Student: The target is an archaeal DUF3368 domain-containing protein: MIVLDTDFFSSFFKIVRLDLILDVTGEERLVIPETVYDELKRTSFFDEILLKMAFSEDEVSEERYILVKKVDLSICDNFIDLKEITSLGKGELGCIVLAKEHGAVILISDRHARQIARDKKLKAISIPTFLLRYKRERKISVEEVKGIIKDLREKDFYAFSKEVEEELLR

The starting design is a 75-residue minibinder: MSEKEKELEKFLDSNLDLIKELQFDAEQHANGLSPVPAWFTEEEVEELYERRKEAFRKRFPGVDPELFDEEFEKQ

How does it sit?

Tutor: All structures and outcomes here are computed predictions, not measurements. Residues numbered above 100 are the target's, and the rest are the binder's unless stated otherwise. On helix 1, Asp17 and Glu21 form salt bridges with Arg114, and Asp25 with Lys123. A loop lays Trp39 against Ile125 and Arg133, while helix 2 brings Arg51 and Arg52 to an acidic patch around Glu167.

Student: What does p.Asn15Ser + p.Phe24His do?

Tutor: On helix 1, Asn15 grazes Glu163, and Phe24 lies against Arg118, Lys121 and Leu122. The variant ranks far better and becomes the template, the design that further substitutions build on. Ser15 still grazes Glu163, and His24 rests on Arg118. A smaller, polar ring may suit this charged surface, though either substitution could be responsible.

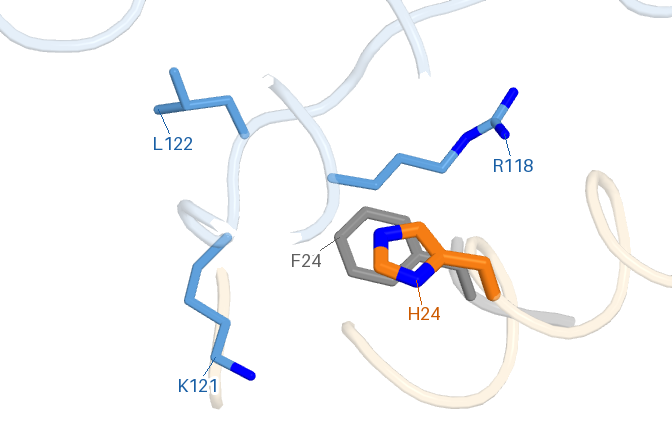
p.Phe24His, with the old side chain gray, the new one orange, and target Arg118, Lys121 and Leu122 blue. These views use one predicted model apiece and draw its polar contacts as dashes; the text goes by what most predictions agree on, which may be fewer bonds.

Student: And p.Leu18Ile + p.Val36Trp + p.Arg51Gln?

Tutor: Leu18 touches Leu132 and Glu167, loop residue Val36 meets Val105 and Lys123, and Arg51 pairs with Glu167. The calculation strongly disfavors this variant and finds no reliable pose. Crowding in the loop or the lost charge might contribute.

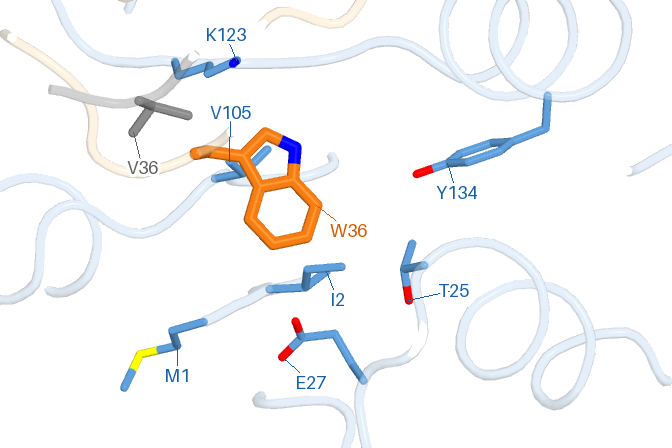
p.Val36Trp beside target Val105, Lys123 and Tyr134.

Student: What about p.His24Phe + p.His29Tyr?

Tutor: His24 rests on Arg118, while His29 has no lasting target contact. Predicted binding is far worse. Phe24 still meets Arg118 and Tyr29 finds no steady partner, so the contacts explain little. The result fits a preference for histidine at 24 without isolating it.

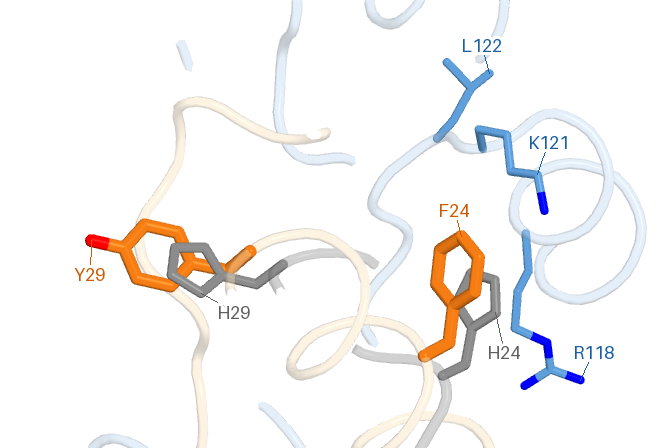
p.His24Phe + p.His29Tyr with target Arg118, Lys121 and Leu122.

Student: In the loop, how does p.Ala38Pro + p.Trp39Leu fare?

Tutor: Ala38 brushes Lys123, and Trp39 spreads over Lys123, Ile125, Phe130 and Arg133. This ranks far worse. Pro38 gains a backbone hydrogen bond to Arg133, but Leu39, while reaching Thr129, loses Lys123 and Phe130. Leucine probably covers this surface less well than the broad indole ring.

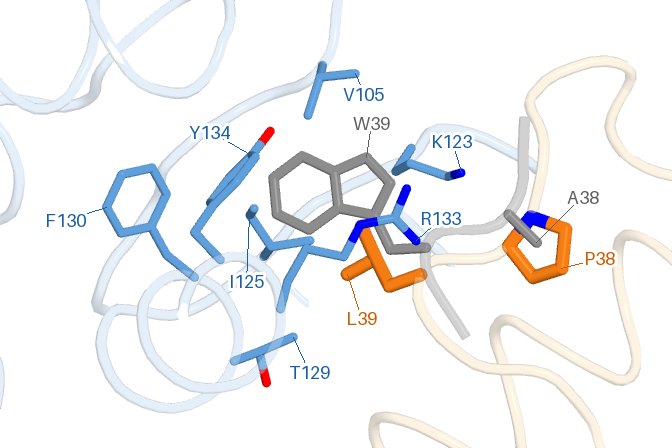
p.Ala38Pro + p.Trp39Leu near target Ile125, Phe130 and Arg133.

Student: And p.Ser15Tyr + p.Leu33Trp + p.Val36Tyr?

Tutor: Ser15 grazes Glu163, Leu33 touches Lys121, and Val36 meets Val105 and Lys123. The variant is predicted to bind far worse. Tyr15 and Trp33 keep those partners, and Tyr36 hydrogen-bonds to the backbone of target Met1. However, the binder shifts and Glu21 loses a salt bridge to Arg118, perhaps to make room for the rings.

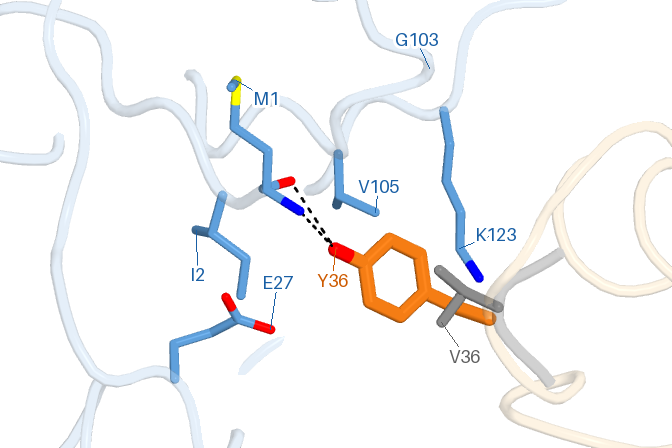
p.Val36Tyr near target Met1, Val105 and Lys123, with the old binder superposed on the new pose.

Student: What happens with p.Phe11Tyr + p.Asp17Trp + p.Glu44Tyr?

Tutor: Phe11 touches Glu163, while Asp17 pairs with Arg111 and Glu44 with Arg136. It ranks far worse. Tyr11 and Tyr44 keep their neighbors, and Trp17 lies against Arg111, Pro128 and Val164. Ring packing apparently fails to replace the charge pairing with these arginines.

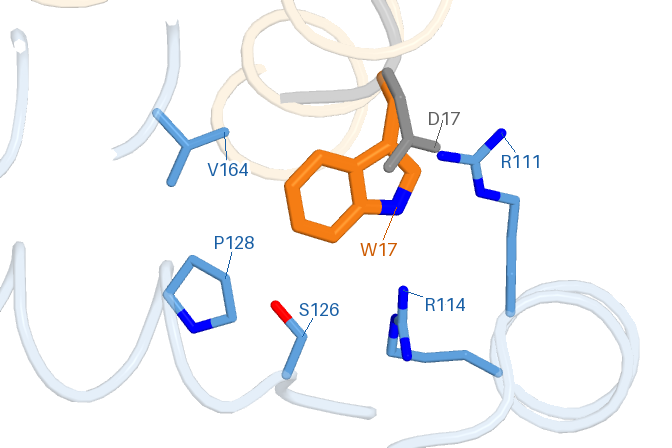
p.Asp17Trp among target Arg111, Pro128 and Val164.

Student: And p.Gln28Leu + p.Val36Thr + p.Glu66Lys?

Tutor: Gln28 on helix 1 touches Lys121, Val36 meets Val105 and Lys123, and Glu66 on helix 3 has no steady partner. The calculation favors this variant, which becomes the template. Leu28 spans Lys121 and Lys123, Thr36 hydrogen-bonds to Lys123, and Lys66 remains unengaged. Elsewhere, Asp17 gains Arg118 and His24 bonds to the backbone of Leu122. Leucine may suit the lysines' hydrocarbon stems, and threonine adds a hydroxyl at valine's size, but the credit cannot be divided.

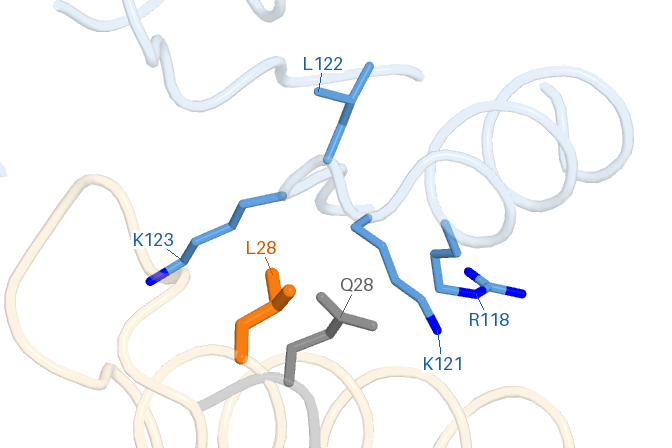
p.Gln28Leu beside target Lys121 and Lys123.

Student: How about p.Glu21Val + p.Leu28Lys?

Tutor: Glu21 pairs with Arg114 and Arg118 and hydrogen-bonds to Ser126 and Thr129, while Leu28 spans Lys121 and Lys123. The variant ranks far worse, with no dependable placement. Valine cannot make those polar bonds, and the target's lysines may repel Lys28.

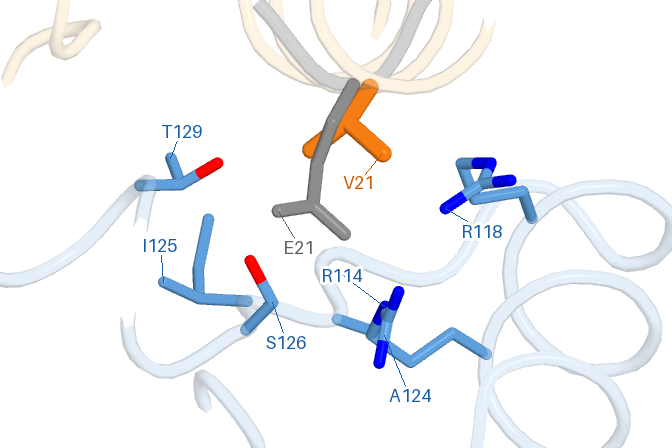
p.Glu21Val overlaid on the earlier pose, near target Arg114, Arg118, Ser126 and Thr129.

Student: And p.Leu28Glu + p.Arg51Met?

Tutor: Leu28 lies on those lysines, and Arg51 pairs with Glu167 close to Arg170. This is strongly disfavored by the calculation. Glu28 only skims the lysines despite its opposite charge, and Met51 keeps Arg170 but forfeits the salt bridge. Lost packing and lost pairing could both matter.

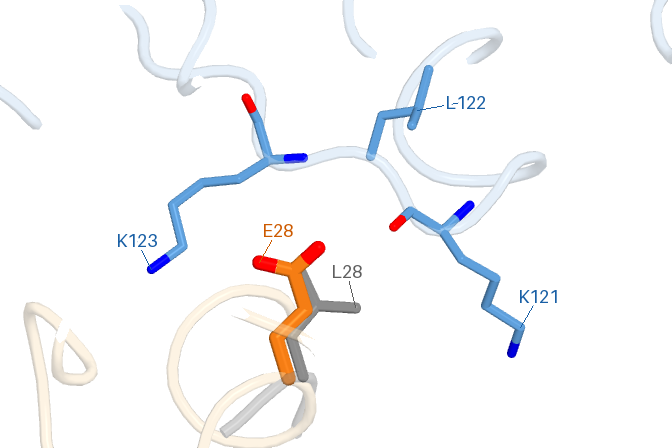
p.Leu28Glu with target Lys121, Leu122 and Lys123.

Student: What of p.Asp13Asn + p.Asp25Pro + p.Arg52Glu?

Tutor: Each old residue makes salt bridges: Asp13 to Arg111, Asp25 to Lys123, and Arg52 to Glu166 and Glu167. Predicted binding is worse. Asn13 hydrogen-bonds to Arg111, Pro25 hardly reaches Lys123, and Glu52 sits near Glu167. Charge repulsion and proline's strain on a helix are plausible costs.

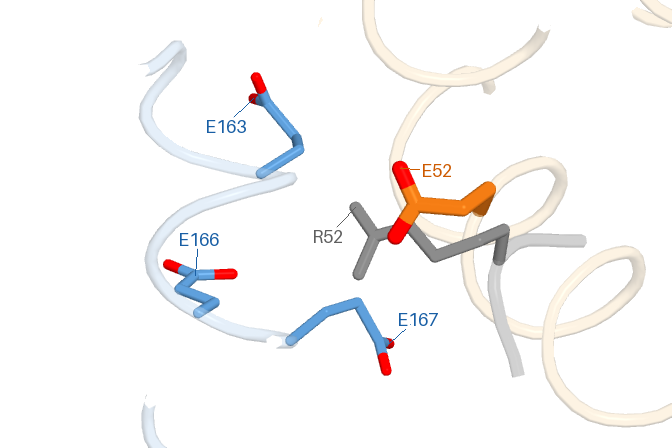
p.Arg52Glu facing target Glu163, Glu166 and Glu167.

Student: And p.Asp25Asn + p.Leu28Ile + p.Leu48Lys?

Tutor: Asp25 pairs with Lys123, Leu28 covers Lys121 and Lys123, and Leu48 on helix 2 touches Glu167. The variant ranks far worse. Lys48 gains a salt bridge to Glu167, but Asn25 merely touches Lys123, Ile28 misses Lys121, and Arg118 loses its bridges to Asp17 and Glu21. These losses seem to outweigh the gain.

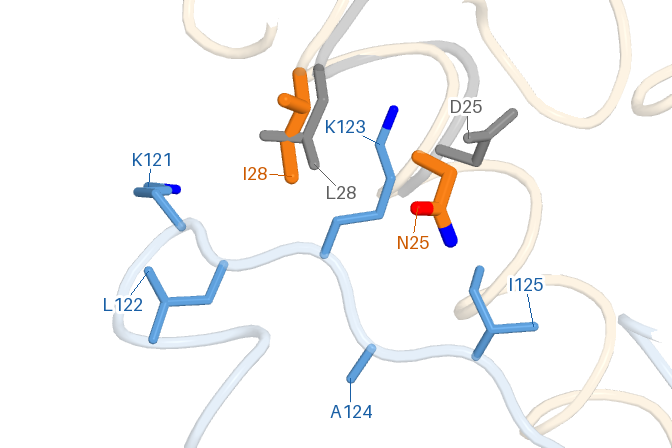
p.Asp25Asn + p.Leu28Ile beside target Lys121 and Lys123.

Student: How does p.Asp17Glu + p.Leu48Tyr + p.Arg51Tyr do?

Tutor: Asp17 bridges Arg111, Arg114 and Arg118, while Leu48 and Arg51 meet Glu167. It is predicted to bind far worse. Glu17 keeps its bridges, though Glu21 loses Arg118, and both tyrosines touch Glu167 without offering it a charge. The missing arginine may matter, as may the longer acid.

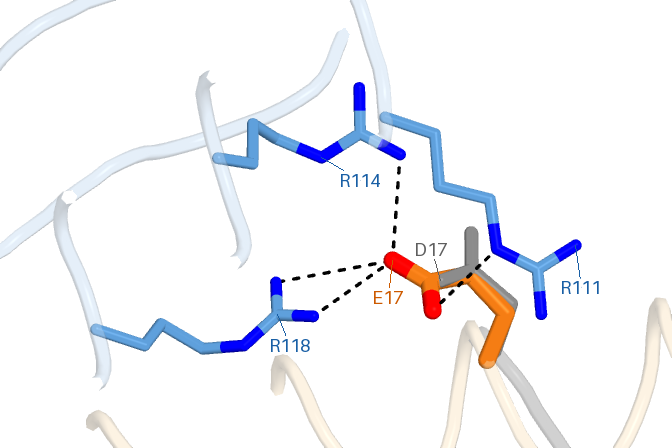
p.Asp17Glu among target Arg111, Arg114 and Arg118.

Student: And p.Asp25Ser + p.Phe40Asn + p.Arg51Ser?

Tutor: Asp25 pairs with Lys123, Arg51 with Glu167, and loop residue Phe40 nestles against Thr129, Leu132 and Arg133. The calculation heavily disfavors it. Ser25 and Asn40 make only glancing contact, and Ser51 hydrogen-bonds to Glu167 and Arg170. Small neutral side chains probably give up too much packing and charge.

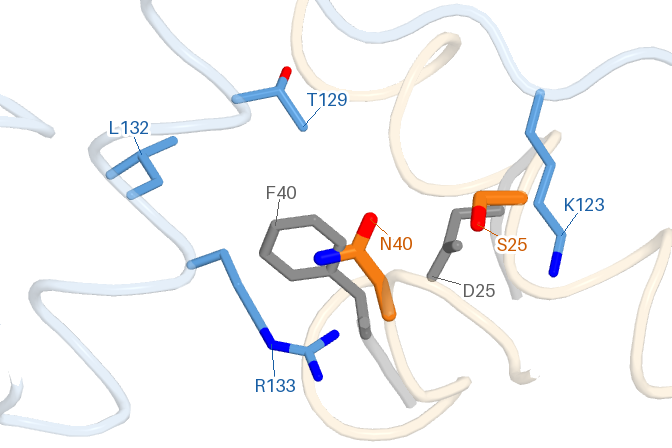
p.Asp25Ser + p.Phe40Asn with target Lys123, Thr129, Leu132 and Arg133.

Student: What about p.Ser14Ala + p.Trp39Phe?

Tutor: Ser14 on helix 1 hydrogen-bonds to Ser161 and Glu163, and Trp39 covers Lys123, Ile125 and Arg133. This ranks far worse. Ala14 loses those bonds, whereas Phe39 keeps tryptophan's partners and adds Thr129. The missing hydroxyl is a plausible cause, though the smaller ring may contribute.

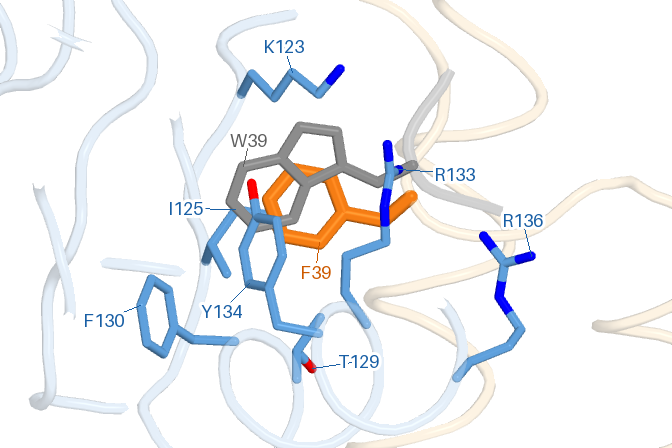
p.Trp39Phe near target Lys123, Ile125, Thr129 and Arg133.

Student: And p.His24Gln + p.Trp39Leu + p.Arg52Ala?

Tutor: His24 touches Arg118 and bonds to Leu122, Trp39 covers that same patch, and Arg52 bridges Glu166 and Glu167. Binding is predicted to be far worse. Gln24 bonds to Arg118 instead, Leu39 keeps its backbone bonds but packs only against Arg133, and Ala52 has no steady contact. The thinner interface is the likely reason.

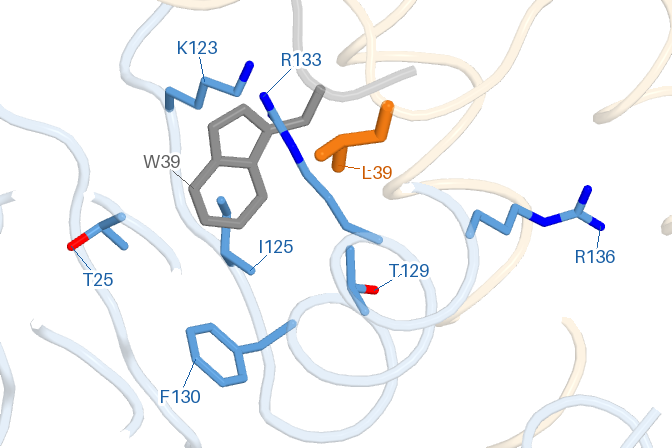
p.Trp39Leu beside target Lys123, Ile125 and Arg133.

Student: How does p.Glu21Arg + p.Gln75Arg fare?

Tutor: Glu21 links Arg114, Arg118, Ser126 and Thr129, and terminal Gln75 brushes Arg111. The variant ranks far worse, and its pose is uncertain. Both substitutions bring positive charge toward target arginines, so repulsion is likely.

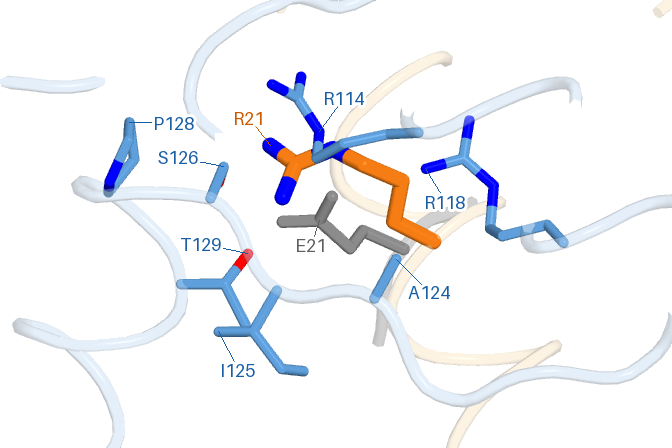
p.Glu21Arg overlaid on the earlier pose, near target Arg114, Arg118 and Ser126.

Student: And p.Phe11Asn + p.Leu22Gln + p.Pro35Met?

Tutor: Phe11 rests on Glu163, Leu22 on Thr129, and Pro35 on Gly103 and Lys123. It is strongly disfavored by the calculation, with no trustworthy pose to inspect. The polar replacements may weaken packing along helix 1, and removing proline may loosen the loop.

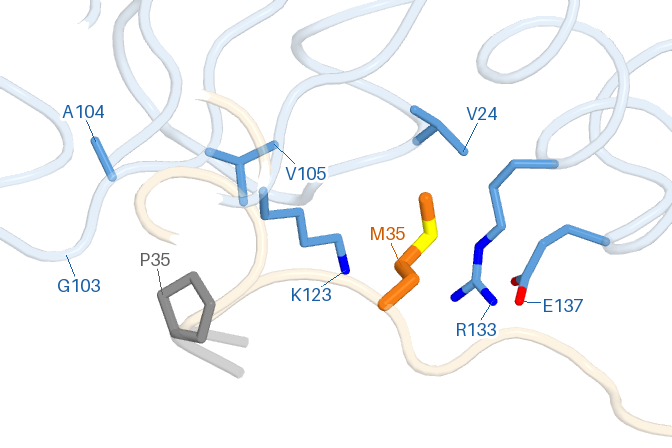
p.Pro35Met overlaid on the earlier pose, near target Gly103, Val105 and Lys123.

Student: Which design is best overall?

Tutor: The template carrying p.Asn15Ser + p.Phe24His + p.Gln28Leu + p.Val36Thr + p.Glu66Lys has a confidently predicted interface and ranks far better than the start: MSEKEKELEKFLDSSLDLIKELQHDAELHANGLSPTPAWFTEEEVEELYERRKEAFRKRFPGVDPKLFDEEFEKQ

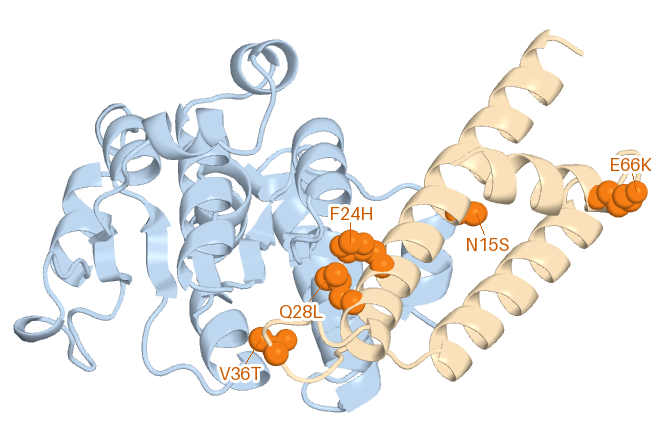
The final complex, with the target pale blue, the binder pale orange, and side chains that differ from the start as orange spheres.

Student: What does this target want from a binder?

Tutor: Because the substitutions come in groups, each position's role is an inference. The predictions favor acids at binder positions 13, 17, 21 and 25, facing the target's Arg111, Arg114, Arg118 and Lys123, with Glu21 also bonding to Ser126 and Thr129. On helix 2, they favor Glu44 opposite Arg136, and arginines at 51 and 52 by the acidic patch around Glu167.

Between these charges, they favor nonpolar packing from Leu18, Leu22, Leu28, Trp39 and Phe40, and compact hydrogen-bonding groups at Ser14, His24 and Thr36. They disfavor variants that neutralize or reverse the paired charges, put large rings at 36 or a charge at 28, or shrink the aromatics at 39 and 40, even when a new contact appears in exchange.